# Minibinder mutations against the molybdopterin synthase catalytic subunit

A tyrosine on a loop marks this site on the target, the molybdopterin synthase catalytic subunit from Alphaproteobacteria. Around it lie a methionine, tryptophans and several charged side chains. All structures and binding outcomes here are computed, not measured.

Target sequence: MIKLQVEDFDVSRELSVMLSGHKQVGGVCTFVGLVREYDSSEPLNSLTLEHYPEMTKKELIKIEKQAKEKWTLKDSLIIHRYGRLVPSDQIVFVATASAHRSDAFNSCEYIVDYLKTRAPFWKKEEYKSRVKWVEARSSDEDALNKWEEVAN

Starting binder, 94 residues: MTVSEFLKKLKKRVKNPIIKNRVKFFAYYFELDKNLSEEERIEMLEYVLKIFLKHEDDEDFFKKEAALFNKIIKDNPDAPPKEIFELYKKIIEQ

Backbone model:
Amino acid sequence: MIKLQVEDFDVSRELSVMLSGHKQVGGVCTFVGLVREYDSSEPLNSLTLEHYPEMTKKELIKIEKQAKEKWTLKDSLIIHRYGRLVPSDQIVFVATASAHRSDAFNSCEYIVDYLKTRAPFWKKEEYKSRVKWVEARSSDEDALNKWEEVAN
Amino acid sequence: MTVSEFLKKLKKRVKNPIIKNRVKFFAYYFELDKNLSEEERIEMLEYVLKIFLKHEDDEDFFKKEAALFNKIIKDNPDAPPKEIFELYKKIIEQ
Repeated sequence: MIKLQVEDFDVSRELSVMLSGHKQVGGVCTFVGLVREYDSSEPLNSLTLEHYPEMTKKELIKIEKQAKEKWTLKDSLIIHRYGRLVPSDQIVFVATASAHRSDAFNSCEYIVDYLKTRAPFWKKEEYKSRVKWVEARSSDEDALNKWEEVAN
Repeated sequence: MTVSEFLKKLKKRVKNPIIKNRVKFFAYYFELDKNLSEEERIEMLEYVLKIFLKHEDDEDFFKKEAALFNKIIKDNPDAPPKEIFELYKKIIEQ
């Protein structure tokens, strides 16, 4: 299940709803992404997430489908926020449920790794005196290497 | 040249992170179309890059461009990325 929304979400409630009626789930893996203030002398006022809504929807569907093809999942949930967020706000929730913990761990990490690079969000950081558009990180791109066949 | 190689070179060709990120996201979108060749995808990405560089300092353009692209996809839910892009081109070139 995929939810794209401005509104915050309740991790416990969402998890309870997802697991309701599942008697064959032996493991659940979750990831919660938060707005982080970097260790700098300049406090972050806000982080604004902009995106291509229809591209984002299609890309998240693809990522979830690929994870379900690689691992045996009983259920999965992806919630991603957009709009203006402040430090400590929740941004993203990923939950994967399976009979076995290895499938839950691997699929959750896979979804998070692809979401951080492939989902078409761009971030605007606002500080007291300036605005900064966030660049993609090479570490995020490098994390995908373990999920792809080496072509080089 | 592959799309992967194009994206690696994009980091050197473009300093503006808004443009780099948006062109990268078009590359991922075009990947959804199984009937596009590498050459076609690169041609389409070069077109996108050219338009974005032309309007690099125009924030209003990027808002309108994003809204246009989203509307075309929403109005054509079964159309492949190639068809969506051709519709986008026709409008953005006006």

The binder meets that tyrosine, target Y52, with its second and fourth helices. Each trial mutates the incumbent, the best design so far, and is judged against it. Mutations always refer to the binder.

## Trial 1: L32Q

L32, in helix 2, rests against target K62. For this binder, L32Q is predicted to hinder binding. The variant cannot be placed reliably on the target, so contacts offer no explanation, and the starting design remains the incumbent.

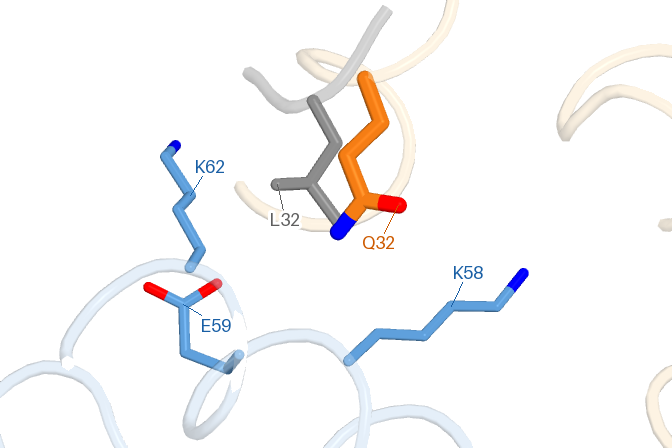
L32Q near target K58, E59 and K62, with the old side chain gray, the new one orange and target residues blue. In every panel, a dashed line is a polar contact in that particular model; the text counts only contacts that most of the models share.

## Trial 2: E31L/P77D

E31, in helix 2, forms salt bridges with target K62 and R118, while P77, in a loop, only grazes target K58. Predicted affinity for the E31L/P77D variant falls sharply, and its binding mode is uncertain. Leucine cannot pair with those positive charges, a plausible cost, but P77D may also contribute.

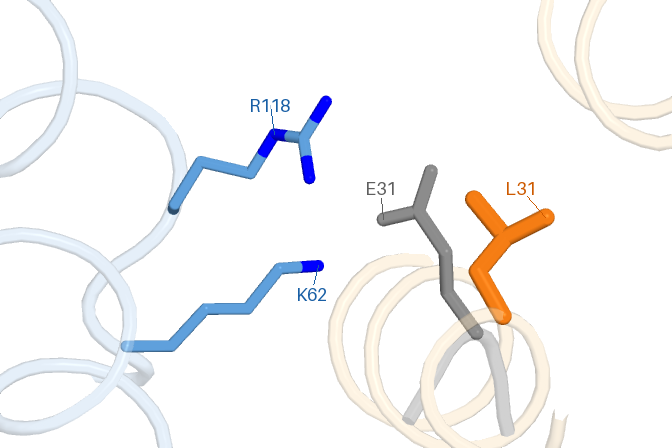
E31L beside target K62 and R118, with the variant laid onto the earlier design's pose.

## Trial 3: Y29R

Y29, in helix 2, lies against target M55. The Y29R variant is one to drop, predicted to bind far worse. No dependable complex emerges. Arginine may be a poor partner for methionine, especially with target lysines nearby.

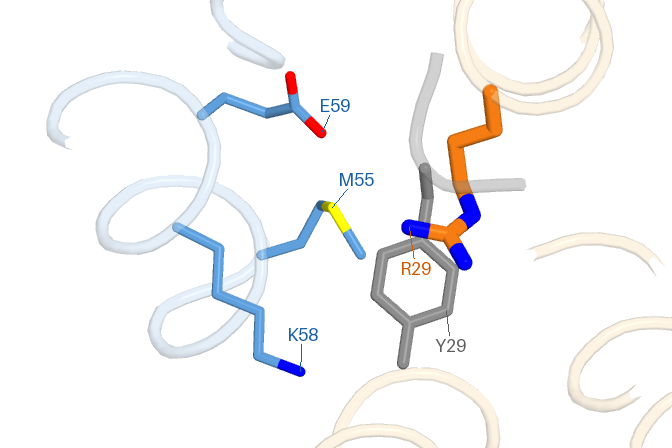
Y29R with target M55, K58 and E59.

## Trial 4: E65I

E65, in helix 4, both touches and hydrogen-bonds to target Y52. Carrying E65I, the binder is expected to bind worse than the incumbent. Its placement is unresolved, but isoleucine cannot make that hydrogen bond, which is a likely reason.

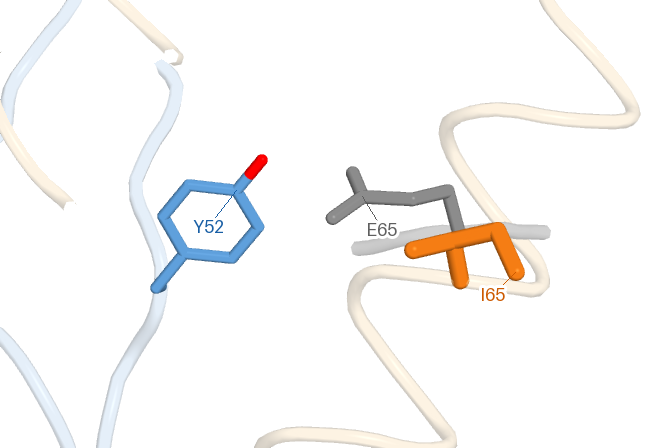
E65I next to target Y52.

## Trial 5: Y29F/P77I

This pair alters Y29, over target M55, and P77, at the fringe of target K58. The Y29F/P77I variant loses much of its predicted affinity and has no trustworthy position on the target. Phenylalanine keeps the ring, so the missing hydroxyl or the loop's lost proline could be responsible; the trial cannot separate them.

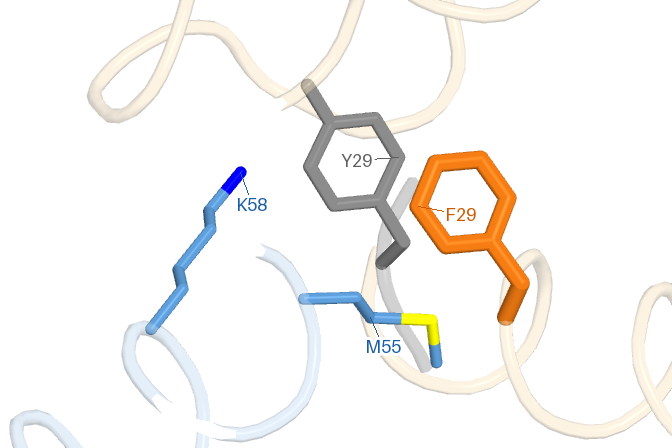
Y29F with target M55 and K58.

## Trial 6: I18L/N70D

I18, in helix 2, contacts target W133. N70, in helix 4, leans on target P53 and hydrogen-bonds to the backbone of target E54. The bottom line on I18L/N70D is improved predicted binding, and it becomes the incumbent.

L18 now reaches target W122 as well as W133. D70 keeps the asparagine's contacts and also presses against target E54, bringing like charges close. Better packing on the tryptophans may outweigh that repulsion, though neither mutation is tested alone.

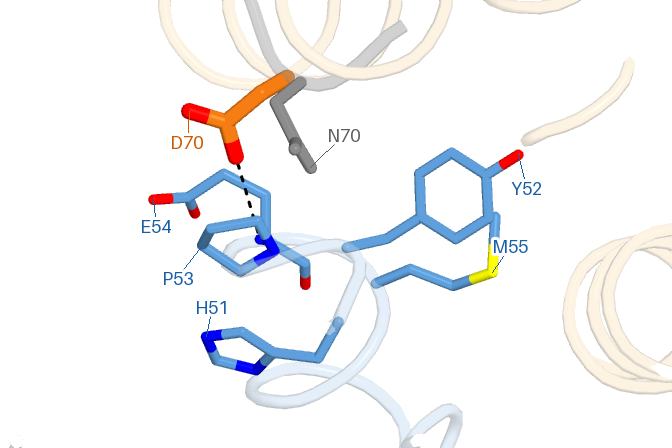
N70D among target H51, Y52, P53, E54 and M55.

## Trial 7: F25W/E31D

F25, in helix 2, covers target A119, P120, F121 and W122, and E31 bridges to target K62 and R118. For this binder, F25W/E31D is predicted to weaken binding.

W25 keeps target P120 and W122 and adds Y52, but leaves A119 and F121. D31 pairs only with target K62, and binder Y29 picks up target K58. Either the bulkier ring or the shorter acid could account for the decline.

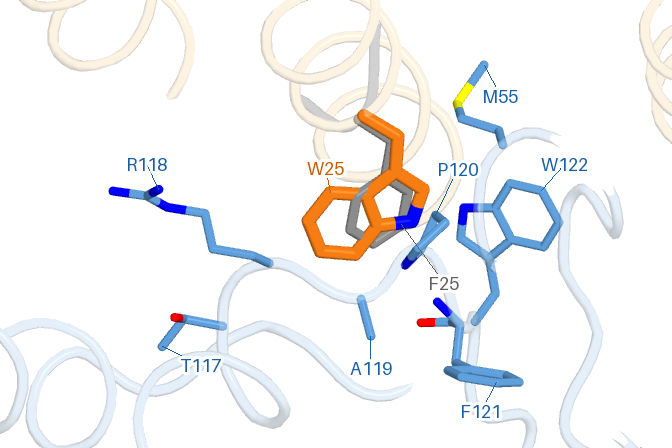
F25W with target M55 and the stretch from T117 to W122.

## Trial 8: E31W

Here E31, the partner of target K62 and R118, changes alone. Predicted affinity for the E31W variant goes down.

The binder shifts, and W31 settles against target W147 and A151. Binder K24 trades target E141 for D140, L18 leaves target W122, and R22 loses its hydrogen bond to target Y52. The new hydrophobic contacts apparently do not repay the lost charge pairing and the displacement.

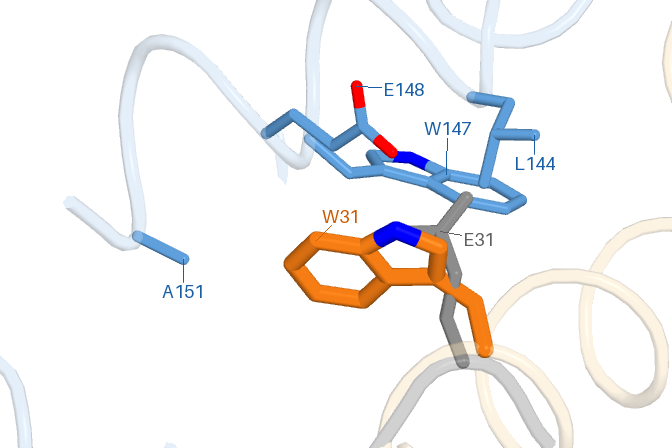
E31W near target L144, W147, E148 and A151, with the old binder laid onto the new pose.

## Trial 9: Y28I

Y28, in helix 2, lies along target R118. The Y28I variant brings no real gain or loss in predicted binding, so the incumbent stays. I28 still touches target R118 and adds E59, while binder F25 slips off target A119. A sizeable aliphatic side chain seems able to stand in for the ring.

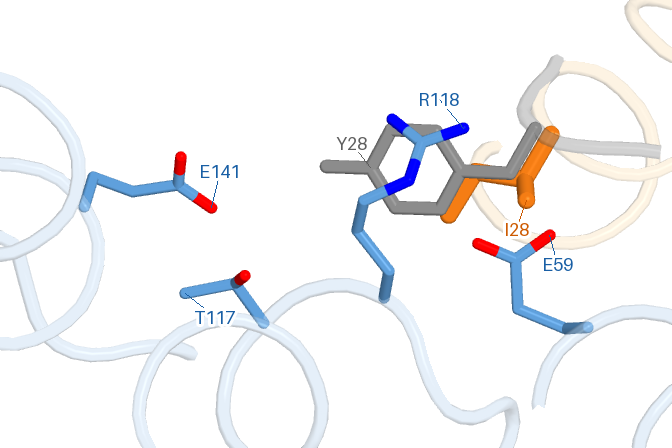
Y28I with target E59, T117, R118 and E141.

## Trial 10: I73V

I73, in helix 4, touches target E54 in the incumbent. Carrying I73V, the binder is expected to bind about as well, and the mutation is not retained. V73 meets target E54, M55 and K58. Elsewhere, binder R22 swaps its hydrogen bond to target Y52 for a salt bridge with E50, and L18 leaves target W122. These and other rearrangements may roughly cancel.

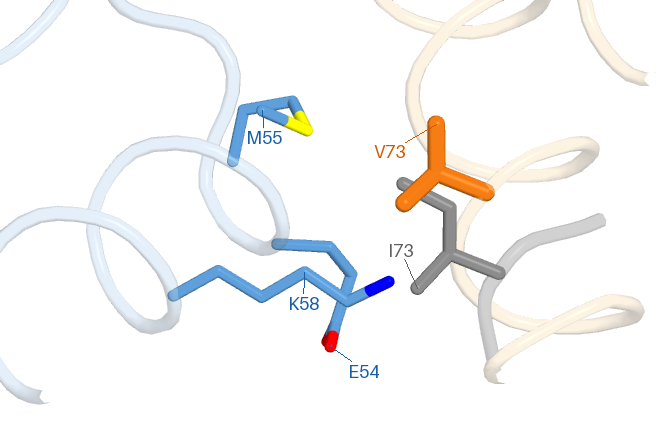
I73V against target E54, M55 and K58.

## Trial 11: Y28V

Valine now replaces the tyrosine resting on target R118. The Y28V variant loses predicted affinity. V28 touches target E59 but no longer R118, and binder K24 loses its salt bridge to target E141. Since isoleucine keeps the arginine contact, valine is probably just too short.

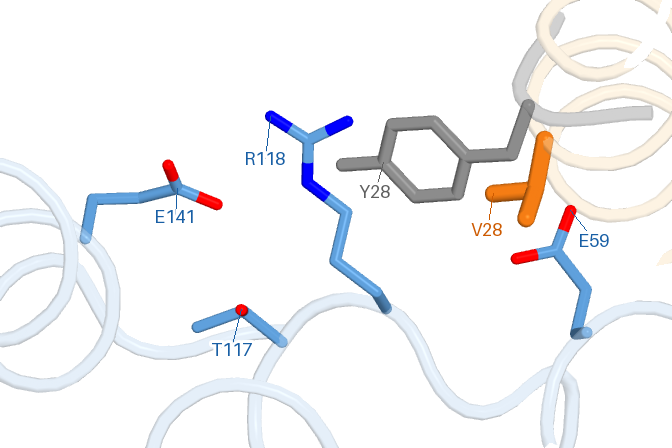
Y28V with target E59, T117, R118 and E141.

## Trial 12: A66M/I73K

Both positions lie in helix 4, A66 against target Y52 and I73 against target E54. The bottom line on A66M/I73K is much poorer predicted binding, with no reliable bound arrangement. Methionine may crowd the tyrosine, or lysine may be repelled by nearby target K58; neither cause is isolated.

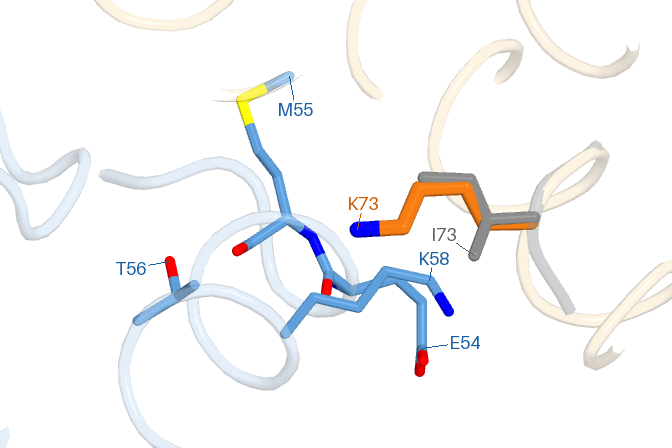
I73K near target E54, M55, T56 and K58, with the variant laid onto the earlier design's pose.

## Trial 13: Y28S

Y28, the neighbor of target R118, becomes a small polar residue. For this binder, Y28S is predicted to hinder binding severely. The complex is too uncertain to read, but the progression from isoleucine through valine to serine suggests that this position needs nonpolar bulk.

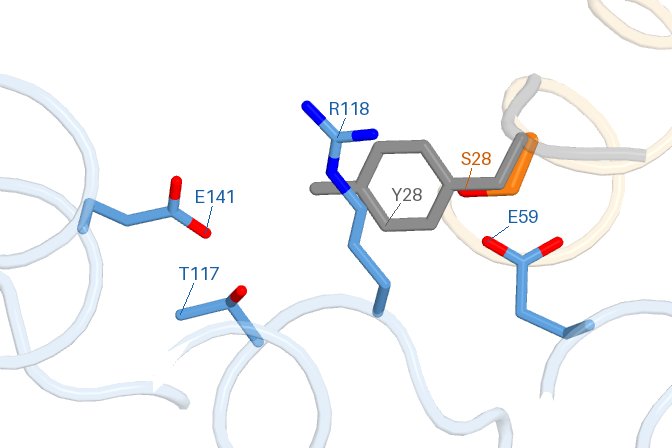
Y28S with target E59, T117, R118 and E141.

## Trial 14: F25L

F25, spread over target A119 through W122, changes alone this time. Predicted affinity for the F25L variant goes down. L25 contacts target Y52, M55, P120 and W122 but gives up A119 and F121, and binder R22 loses its hydrogen bond to target Y52. A flat phenyl ring may fill this space better than a branched chain does.

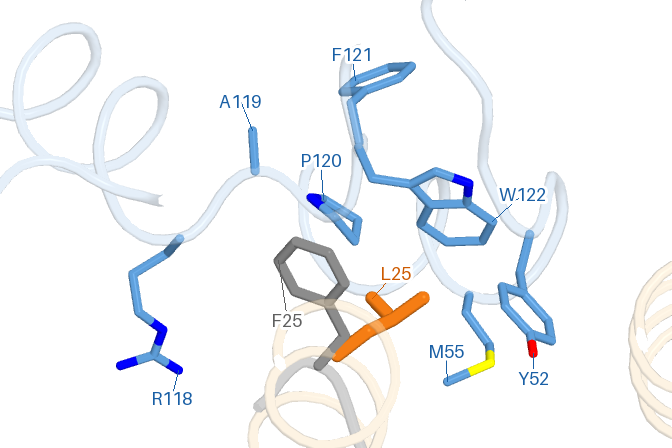
F25L with target Y52, M55 and the stretch from R118 to W122.

## Trial 15: L32Q

In the incumbent, which carries I18L/N70D, L32 rests on target K58 and K62. The L32Q variant is a keeper, predicted to bind far better.

Q32 hydrogen-bonds to target K62, as an amide can and leucine cannot. Binder N21 gains a hydrogen bond to the backbone of target A136, while K24 loses target E141. Binder F25 moves from target A119 and F121 toward Y52 and M55, so leaving the former pair is not harmful in itself. The same mutation fares worse in trial 1, which suggests its benefit depends on I18L, N70D or both. The contacts do not reveal how.

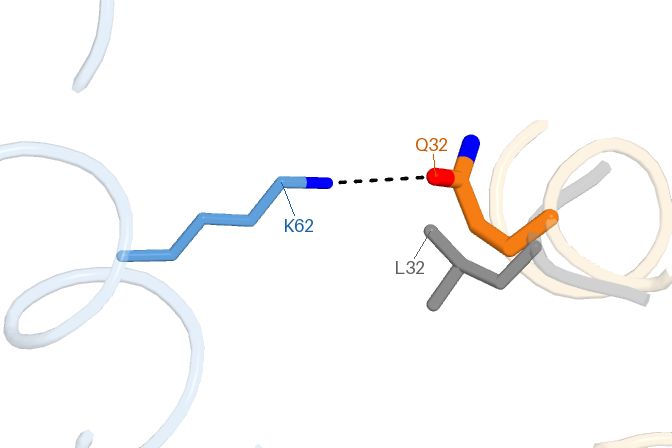
L32Q beside target K62, with the old binder laid onto the new pose.

## What this target wants from a binder

The best design is I18L/L32Q/N70D, with a confidently modelled interface and far better predicted binding than the start.

Final sequence: MTVSEFLKKLKKRVKNPLIKNRVKFFAYYFEQDKNLSEEERIEMLEYVLKIFLKHEDDEDFFKKEAALFDKIIKDNPDAPPKEIFELYKKIIEQ

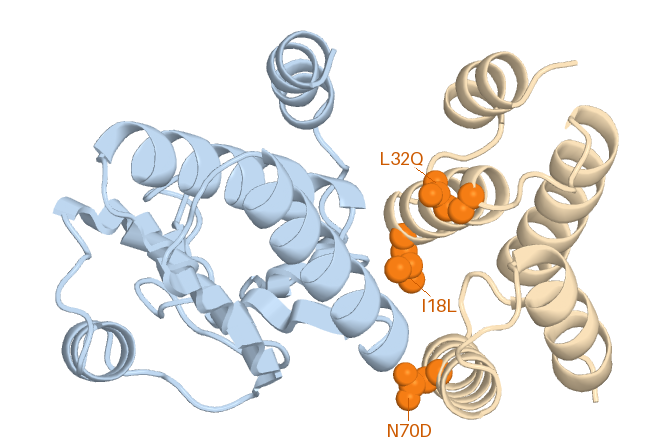
The final complex, with the target pale blue, the binder pale orange and side chains that differ from the start as orange spheres.

The predictions favor a hydrophobic center over target Y52 and M55, formed by binder F25, F26, Y29, A66 and F69. They favor phenylalanine at binder position 25, tyrosine at 29, and a hydrogen-bonding partner for target Y52 at 65. Binder L18 covers target W122 and W133, though its benefit is seen only together with D70. Binder position 28 needs enough bulk to reach target R118, as tyrosine or isoleucine provides, and 73 accepts isoleucine or valine.

Around the rim, the predictions favor polar partners: binder Q32 for target K62, given L18 and D70, alongside binder K20 with target E135, R22 with target E50, and N21 with the target backbone. Binder E31 is absent from the final contacts, yet every variant replacing it fares worse, so keeping it is the cautious choice.

The predictions argue against small residues at binder position 28, leucine at 25, arginine at 29, tryptophan at 31 and isoleucine at 65. They also disfavor A66M/I73K and both pairs that replace binder P77, although the individual causes remain unresolved.